Scientist: The target is a transcriptional regulator from Austwickia.

Target sequence: MEEFNKLIHSPIRLKILALLAGTNQTTHAHLQEVLGISPQHLSKQLKLLSDKGLIVTFKARKEGGSETVVFATPRGLSEFKKHRATLLHILNSLDKSPR

Starting nanobody, numbered sequentially along the chain: QVQLQESGGGLVQPGGSLRLSCAASGSISGNNVPGWYRQAPGKQREPVAISNGVTFIWYAEPVKGRFTISRDNAQNKVYLQMNSLKPEDTAVYYCWLLNAYTGRQSWGQGTQVTVSS

This is the structural model for those sequences.
């Protein structure tokens, strides 16, 4: 399995989808904190994912203002799982080196 | 393009219940993500409940524990059960469908829900 999903195989986008695979949702603010990138940079990354239908973002009200919720779609979870399987296959092949 | 039509809105007293239905002209399953939005007078449209596949359902904080989204994939219908209704739930409620494959969103025309004594 040498096929990589170039959209998902990015340091930032991979971490976004990996987090969402475990929780299904997060917030723009939480992702900024975890990824340590500017709001503008994160918004560009999220747009790349949403334009391919891998995530949904929407504004929701909260105490003191609003927040942007980030939500994995069924397609986003499926594509991430395929990519994860490809990565694990590659790593397992390397681990079987004879000694 | 999937067309959506809501029904079941109306006038209800505080503490009452109401069930909204949304009929879709096409599939609401597979890579599709159905949900409900609402718009109160003078406010922006906001999400209320979103059904992300079979695993995860998102609810806005003000409605958690009171509202339940459900679906009938065979009949292409989406439902919103609204319990313990409050005056602040008064809004036009919109059925919403995201096609995760294309990113296209579809909206119903809305149904009025009014919670008043």
């Amino acid at each position: 399995m040498e096929e990589f999903n170039k959209l998902i195989h990015s340091p930032i986008r991979l971490k976004i989808l990996a987090l969402l695979a475990g929780t299904n949702q997060t917030t723009h603010a939480h992702l900024q904190e975890v990824l340590g990138i500017s709001p503008q940079h994160l918004s560009k990354q999220l747009k790349l994912l949403s334009d391919k239908g891998l995530i949904v973002t929407f504004k929701a009200r909260k105490e003191g203002g609003s927040e942007t919720v980030v939500f994995a779609t069924p397609r986003g979870l499926s594509e991430f799982k395929k990519h994860r399987a490809t990565l694990l296959h590659i790593l397992n092949s390397l681990d079987k080196s004879p000694r | 393009q999937v067309q959506l039509q809501e029904s079941g809105g109306g006038l209800v007293q505080p503490g009452g219940s109401l069930r909204l239905s949304c009929a879709a002209s096409g599939s609401i399953s597979g890579n599709n993500v159905p949900g409900w939005y609402r718009q109160a007078p003078g406010k922006q449209r906001e999400p209320v409940a979103i059904s992300n596949g079979v695993t995860f359902i998102w609810y806005a904080e003000p409605v958690k524990g009171r509202f339940t989204i459900s679906r009938d994939n065979a009949q292409n219908k989406v439902y919103l059960q609204m319990n313990s209704l409050k005056p602040e739930d008064t809004a036009v409620y919109y059925c919403w469908l995201l096609n995760a494959y294309t990113g296209r969103q579809s909206w119903g025309q809305g149904t009025q829900v009014t919670v008043s004594s």

Colleague: Every structure and binding outcome here is computed, and none is measured.

Scientist: The first trial puts I50S and F56L in the binder's CDR2 and A100V in CDR3. What happens?

Colleague: It is a poorer predicted binder. Neither it nor the start docks convincingly, so contacts cannot say why. The start remains the running best.

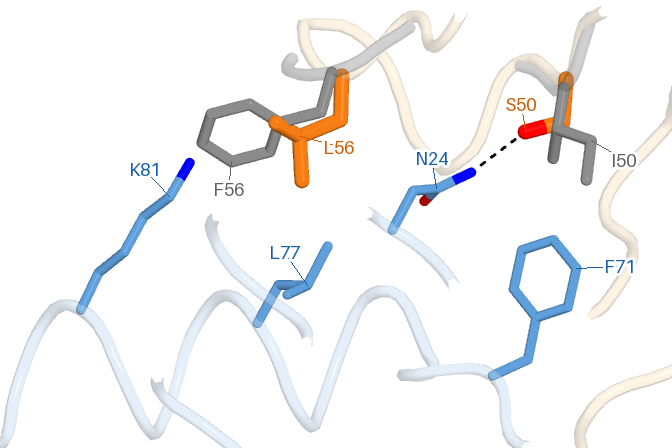
Binder F56L and I50S near target N24, F71 and L77, old binder overlaid on the new pose, with old side chains gray, new ones orange and target residues blue. Each close-up shows one of several predicted models, with close polar atoms joined by dashes; the text goes by what most predictions agree on, which may be fewer bonds.

Scientist: What about W58L alone, in CDR2?

Colleague: That ranks worse, again with no reliable pose to interpret.

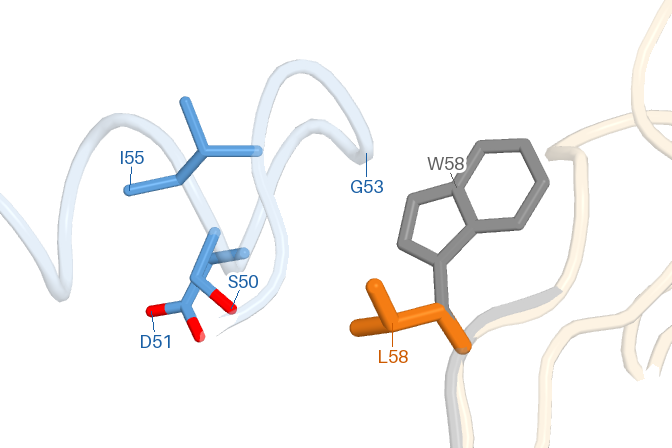
W58L near target S50, D51, G53 and I55, old binder overlaid on the new pose.

Scientist: And L98F, in CDR3?

Colleague: It is predicted to bind far better and becomes the running best. A credible pose appears, with F98 against target G53, I55, V56 and T73. The broad ring probably covers this largely nonpolar patch more fully than leucine can.

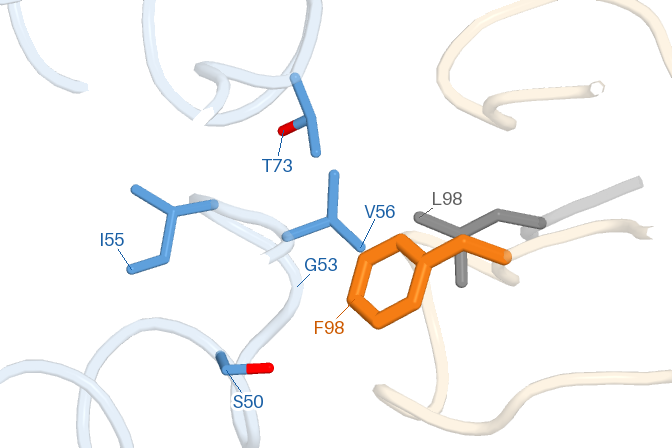
L98F with target G53, I55, V56 and T73.

Scientist: With F98 in place, how do N31D and V33N in CDR1 fare alongside A100H?

Colleague: The modelled interaction gets much weaker, and the pose becomes uncertain. In the running best, binder V33 and A100 rest on target T73, while N31 and the backbone of A100 hydrogen-bond to target R75. Polar groups beside T73 may be costly, but no substitution is isolated.

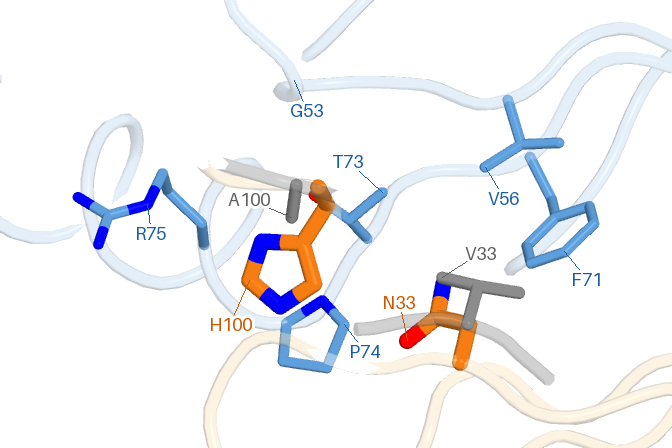
A100H and V33N near target F71, T73 and R75.

Scientist: Suppose the binder takes G53L in CDR2, with A100L and G103S in CDR3?

Colleague: That ranks far worse, with no dependable pose. Binder G53 only grazes target P74 beforehand, and G103 skims target S50, D51 and G53. Enlarging three small residues together may crowd the interface.

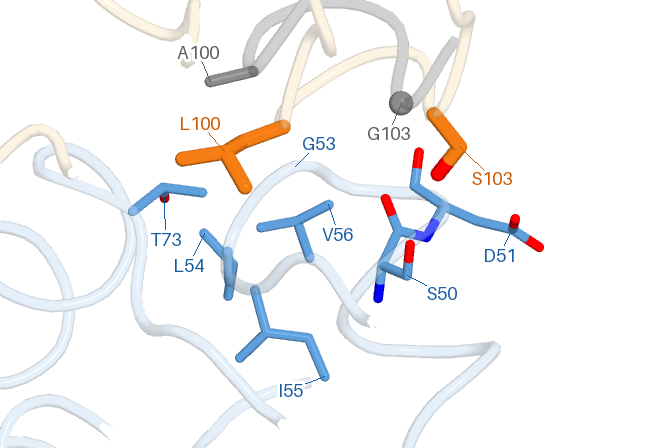
A100L and G103S near target D51, G53 and T73, overlaid on the earlier design's pose.

Scientist: How about V33F, V54P and A100M?

Colleague: The result is a much poorer predicted binder that no longer docks clearly. Both residues lying on target T73 grow, which could cause clashes. Binder V54 has no consistent contact, though proline might distort its loop.

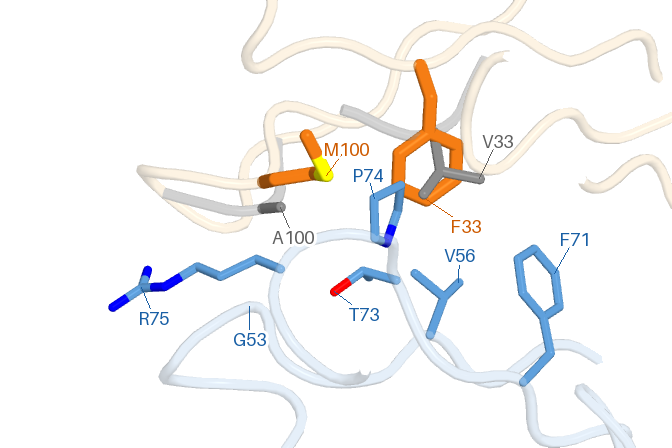
A100M and V33F near target F71, T73 and R75.

Scientist: What do G30S and N31D in CDR1 do with Y101W in CDR3?

Colleague: Together they are predicted to be helpful, and all three carry forward. Binder S30 brushes target P74 as glycine does. D31 stays against target R75 but loses the hydrogen bond to its backbone, and W101 takes over tyrosine's contact with R75. A larger ring and a nearby negative charge could both suit arginine, though I cannot separate their effects.

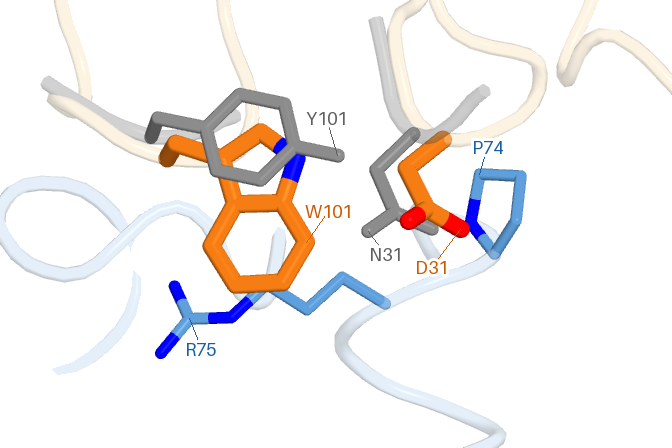
N31D and Y101W with target P74 and R75.

Scientist: Next, T55I in CDR2 with A100P?

Colleague: This pair is predicted to bind far worse. P100 keeps alanine's contacts and adds packing on target G53 and R75. Position 55 has no lasting contact either way, yet binder V33 loses target F71, and binder F56 loses target Q25.

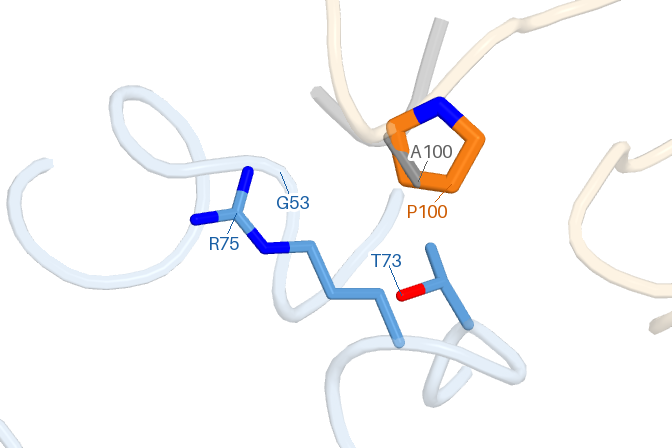
A100P with target G53, T73 and R75.

Scientist: And A100P by itself?

Colleague: It ranks worse, though less severely, which suggests T55I adds to the pair's penalty. Proline makes the same extra contacts and keeps the backbone hydrogen bond to target R75, so the contacts leave this drop unexplained.

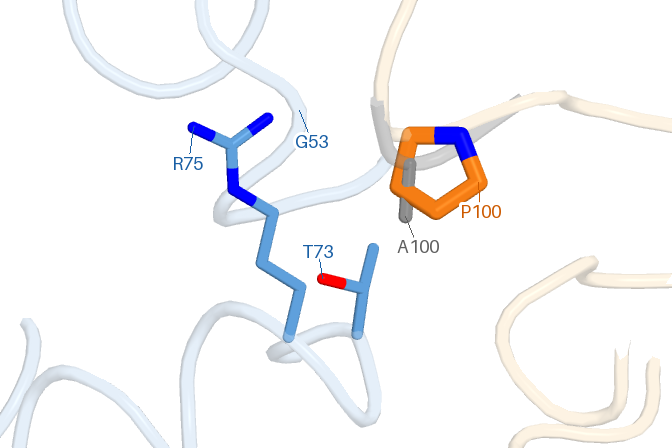
A100P alone beside target G53, T73 and R75.

Scientist: What if A100P comes with F98L and W101Y?

Colleague: The modelled interaction gets far weaker. L98 only grazes target I55, V56 and T73, where phenylalanine sits snugly. P100 and Y101 still reach target R75, but P100 lacks its contact with T73. Losing the ring at 98 is the likeliest cause, given what L98F does alone.

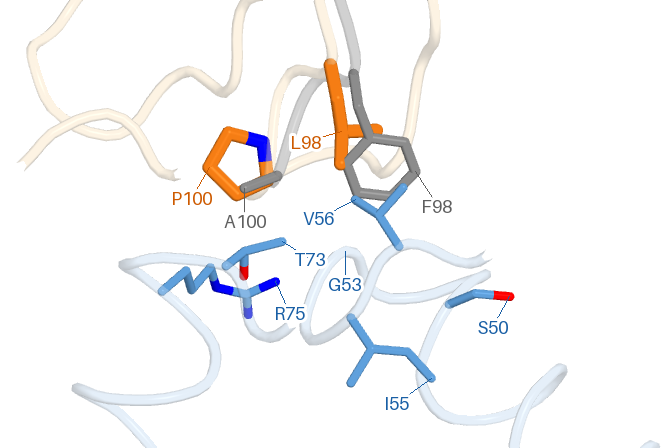
A100P and F98L with target V56, T73 and R75.

Scientist: Take I50V, F98S and G103R.

Colleague: They are predicted to be very harmful, leaving no trustworthy pose. Binder I50 normally lies against target F58 and F71, two aromatic strand residues. Valine shortens that reach, serine removes the ring at 98, and arginine adds bulk and charge at 103. Any could contribute.

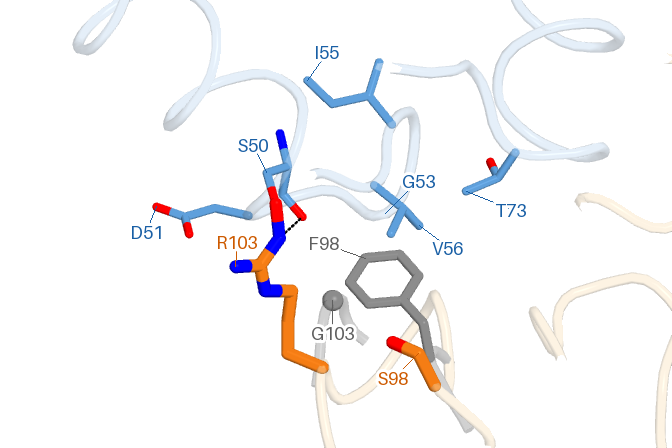
F98S and G103R near target D51, G53, V56 and T73.

Scientist: And I50W and N52Y in CDR2, with G103H?

Colleague: This also ranks far worse and has no settled pose. Binder I50 and N52 already touch target F71, so two large rings may not fit there.

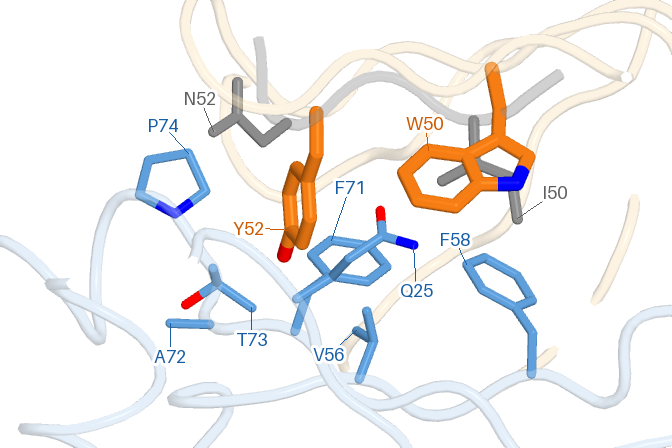
N52Y and I50W near target F58, F71 and P74.

Scientist: How does N32D in CDR1 do with A100P and G103V?

Colleague: That is a better predicted binder, and the new running best. V103 packs against target D51 and K52 in a helix that glycine hardly reaches, and P100 touches target G53, T73 and R75. Binder D31 gains target P74, and N52 gains a hydrogen bond to target N24. Position 32 makes no stable contact before or after. Since A100P alone ranks worse, the gain seems to need V103, D32 or both.

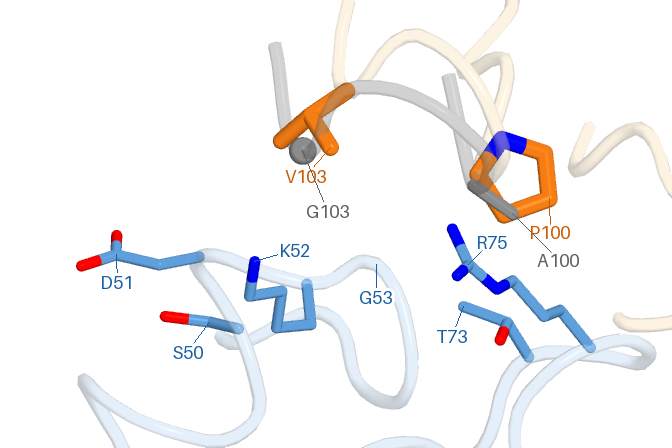
A100P and G103V with target D51, K52, T73 and R75.

Scientist: From there, S51G, W58L and F98I?

Colleague: Predicted binding is much worse, and the pose is no longer reliable. Binder W58 otherwise covers target F58, A60 and V69, while F98 covers target G53, V56 and T73. Removing both rings probably strips two nonpolar anchors. Binder S51 has only a glancing contact with target F71 to lose.

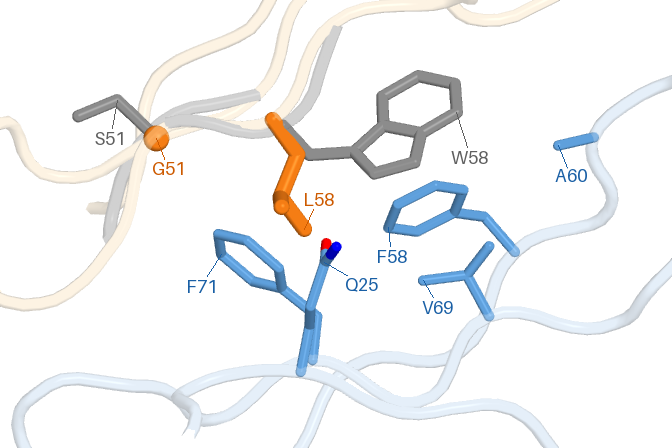
W58L and S51G near target F58, A60, V69 and F71, overlaid on the earlier design's pose.

Scientist: What about N52D alone?

Colleague: It is predicted to be harmful. Asparagine hydrogen-bonds to target N24 and leans on F71, whereas aspartate does neither and touches P74. Binder W96 also loses target V56. The shapes are similar, so the site seems to prefer a neutral amide that can donate a hydrogen bond.

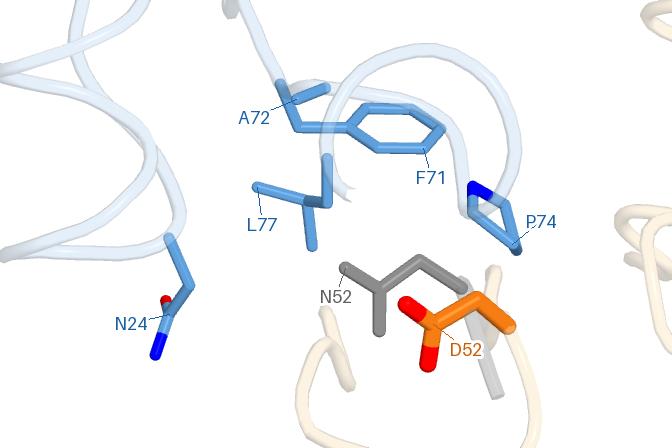
N52D with target N24, F71 and P74.

Scientist: And F56N, P100Y and W101Y?

Colleague: The modelled interaction weakens. Binder N56 hydrogen-bonds to target N24 and Q25 but gives up phenylalanine's contact with F71. Y100 keeps proline's contacts and adds target P74, and Y101 stays on R75. Elsewhere, binder D31, V33 and N52 lose their links to target P74, T73 and N24, respectively. The new bonds apparently do not repay these losses.

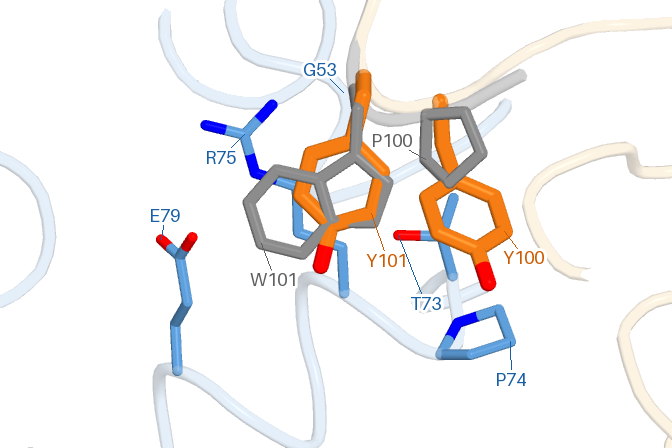
P100Y and W101Y with target T73, P74 and R75.

Scientist: How do I50Q, F56E and F98L compare?

Colleague: They rank worse. Q50 still touches target F58 and F71, and E56 keeps N24 and F71 while hydrogen-bonding to Q25. L98 retains only target V56, and binder N52 loses its bond to N24. Polar groups on an aromatic surface and thinner coverage at 98 are both plausible costs.

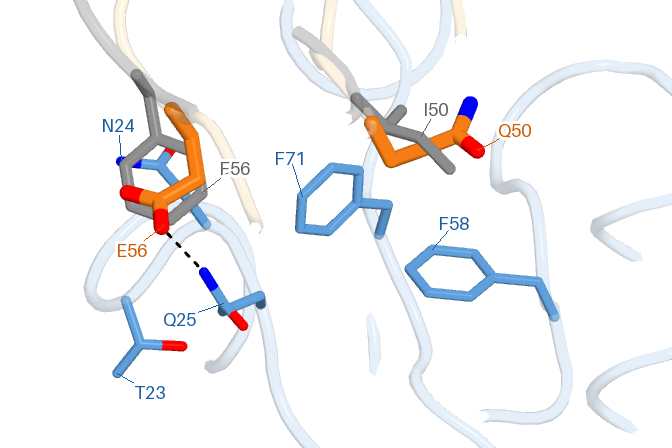
F56E and I50Q with target N24, Q25, F58 and F71.

Scientist: What about P34V in CDR1 with T55S?

Colleague: The pair is predicted to bind better and is kept. Position 34 has no regular contact either way, and S55 gains only a light touch on target N24 and L77. Binder F56 picks up target F58 and V69, and N52 picks up P74. Meanwhile N52 loses its bond to target N24, binder W58 loses V69, and W96 loses target V56. The benefit may come indirectly, from the loops settling differently.

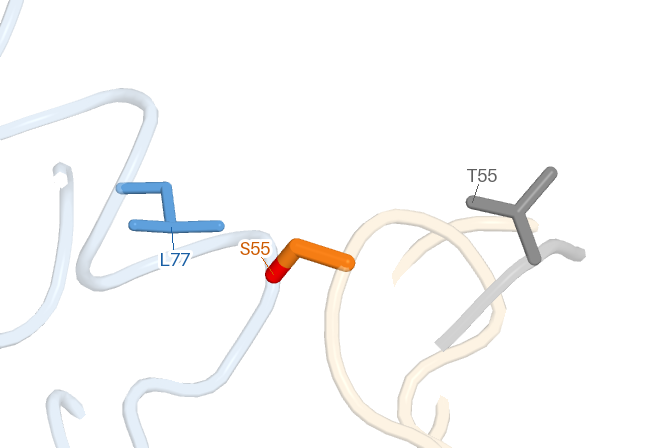
T55S near target L77, old binder overlaid on the new pose.

Scientist: Which design is best overall?

Colleague: That one. It ranks far better than the start, has a confidently modelled interface, and carries G30S, N31D, N32D, P34V, T55S, L98F, A100P, Y101W and G103V.

Final sequence: QVQLQESGGGLVQPGGSLRLSCAASGSISSDDVVGWYRQAPGKQREPVAISNGVSFIWYAEPVKGRFTISRDNAQNKVYLQMNSLKPEDTAVYYCWLFNPWTVRQSWGQGTQVTVSS

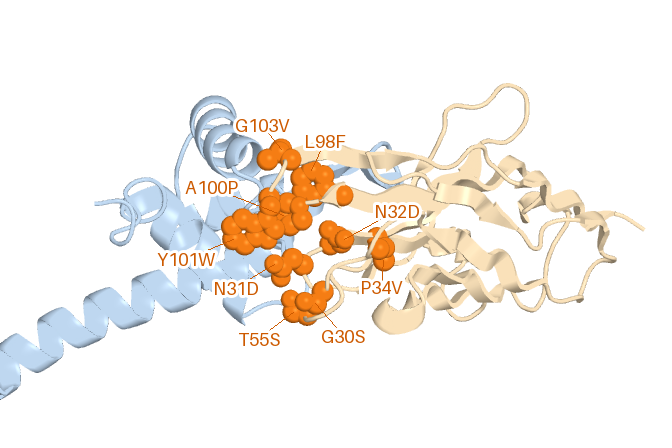
The final complex, with the target pale blue, the binder pale orange and side chains that differ from the start as orange spheres.

Scientist: So what does this target want from a binder?

Colleague: The predictions favor nonpolar coverage of its strands, most clearly by an aromatic ring at binder 98, over target V56 and T73. Binder V33, I50, F56 and W58 cover the surface around target F58 and F71, and framework E46 forms a salt bridge with target R61. Neutral N52 suits the edge, where it finally hydrogen-bonds to the backbone of target A72.

Around target P74 and R75, the favored combination is binder D31, P100 and W101, with a backbone hydrogen bond from position 100. Nearby, binder V103 meets target D51 and K52. Proline at 100 is favored only in combination.

The predictions argue against shrinking 98 or putting aspartate at 52. Less certainly, since those substitutions come in groups, they disfavor bulk at binder 33, 50 and 52, isoleucine at 55, and polar replacements at 33, 50 and 56.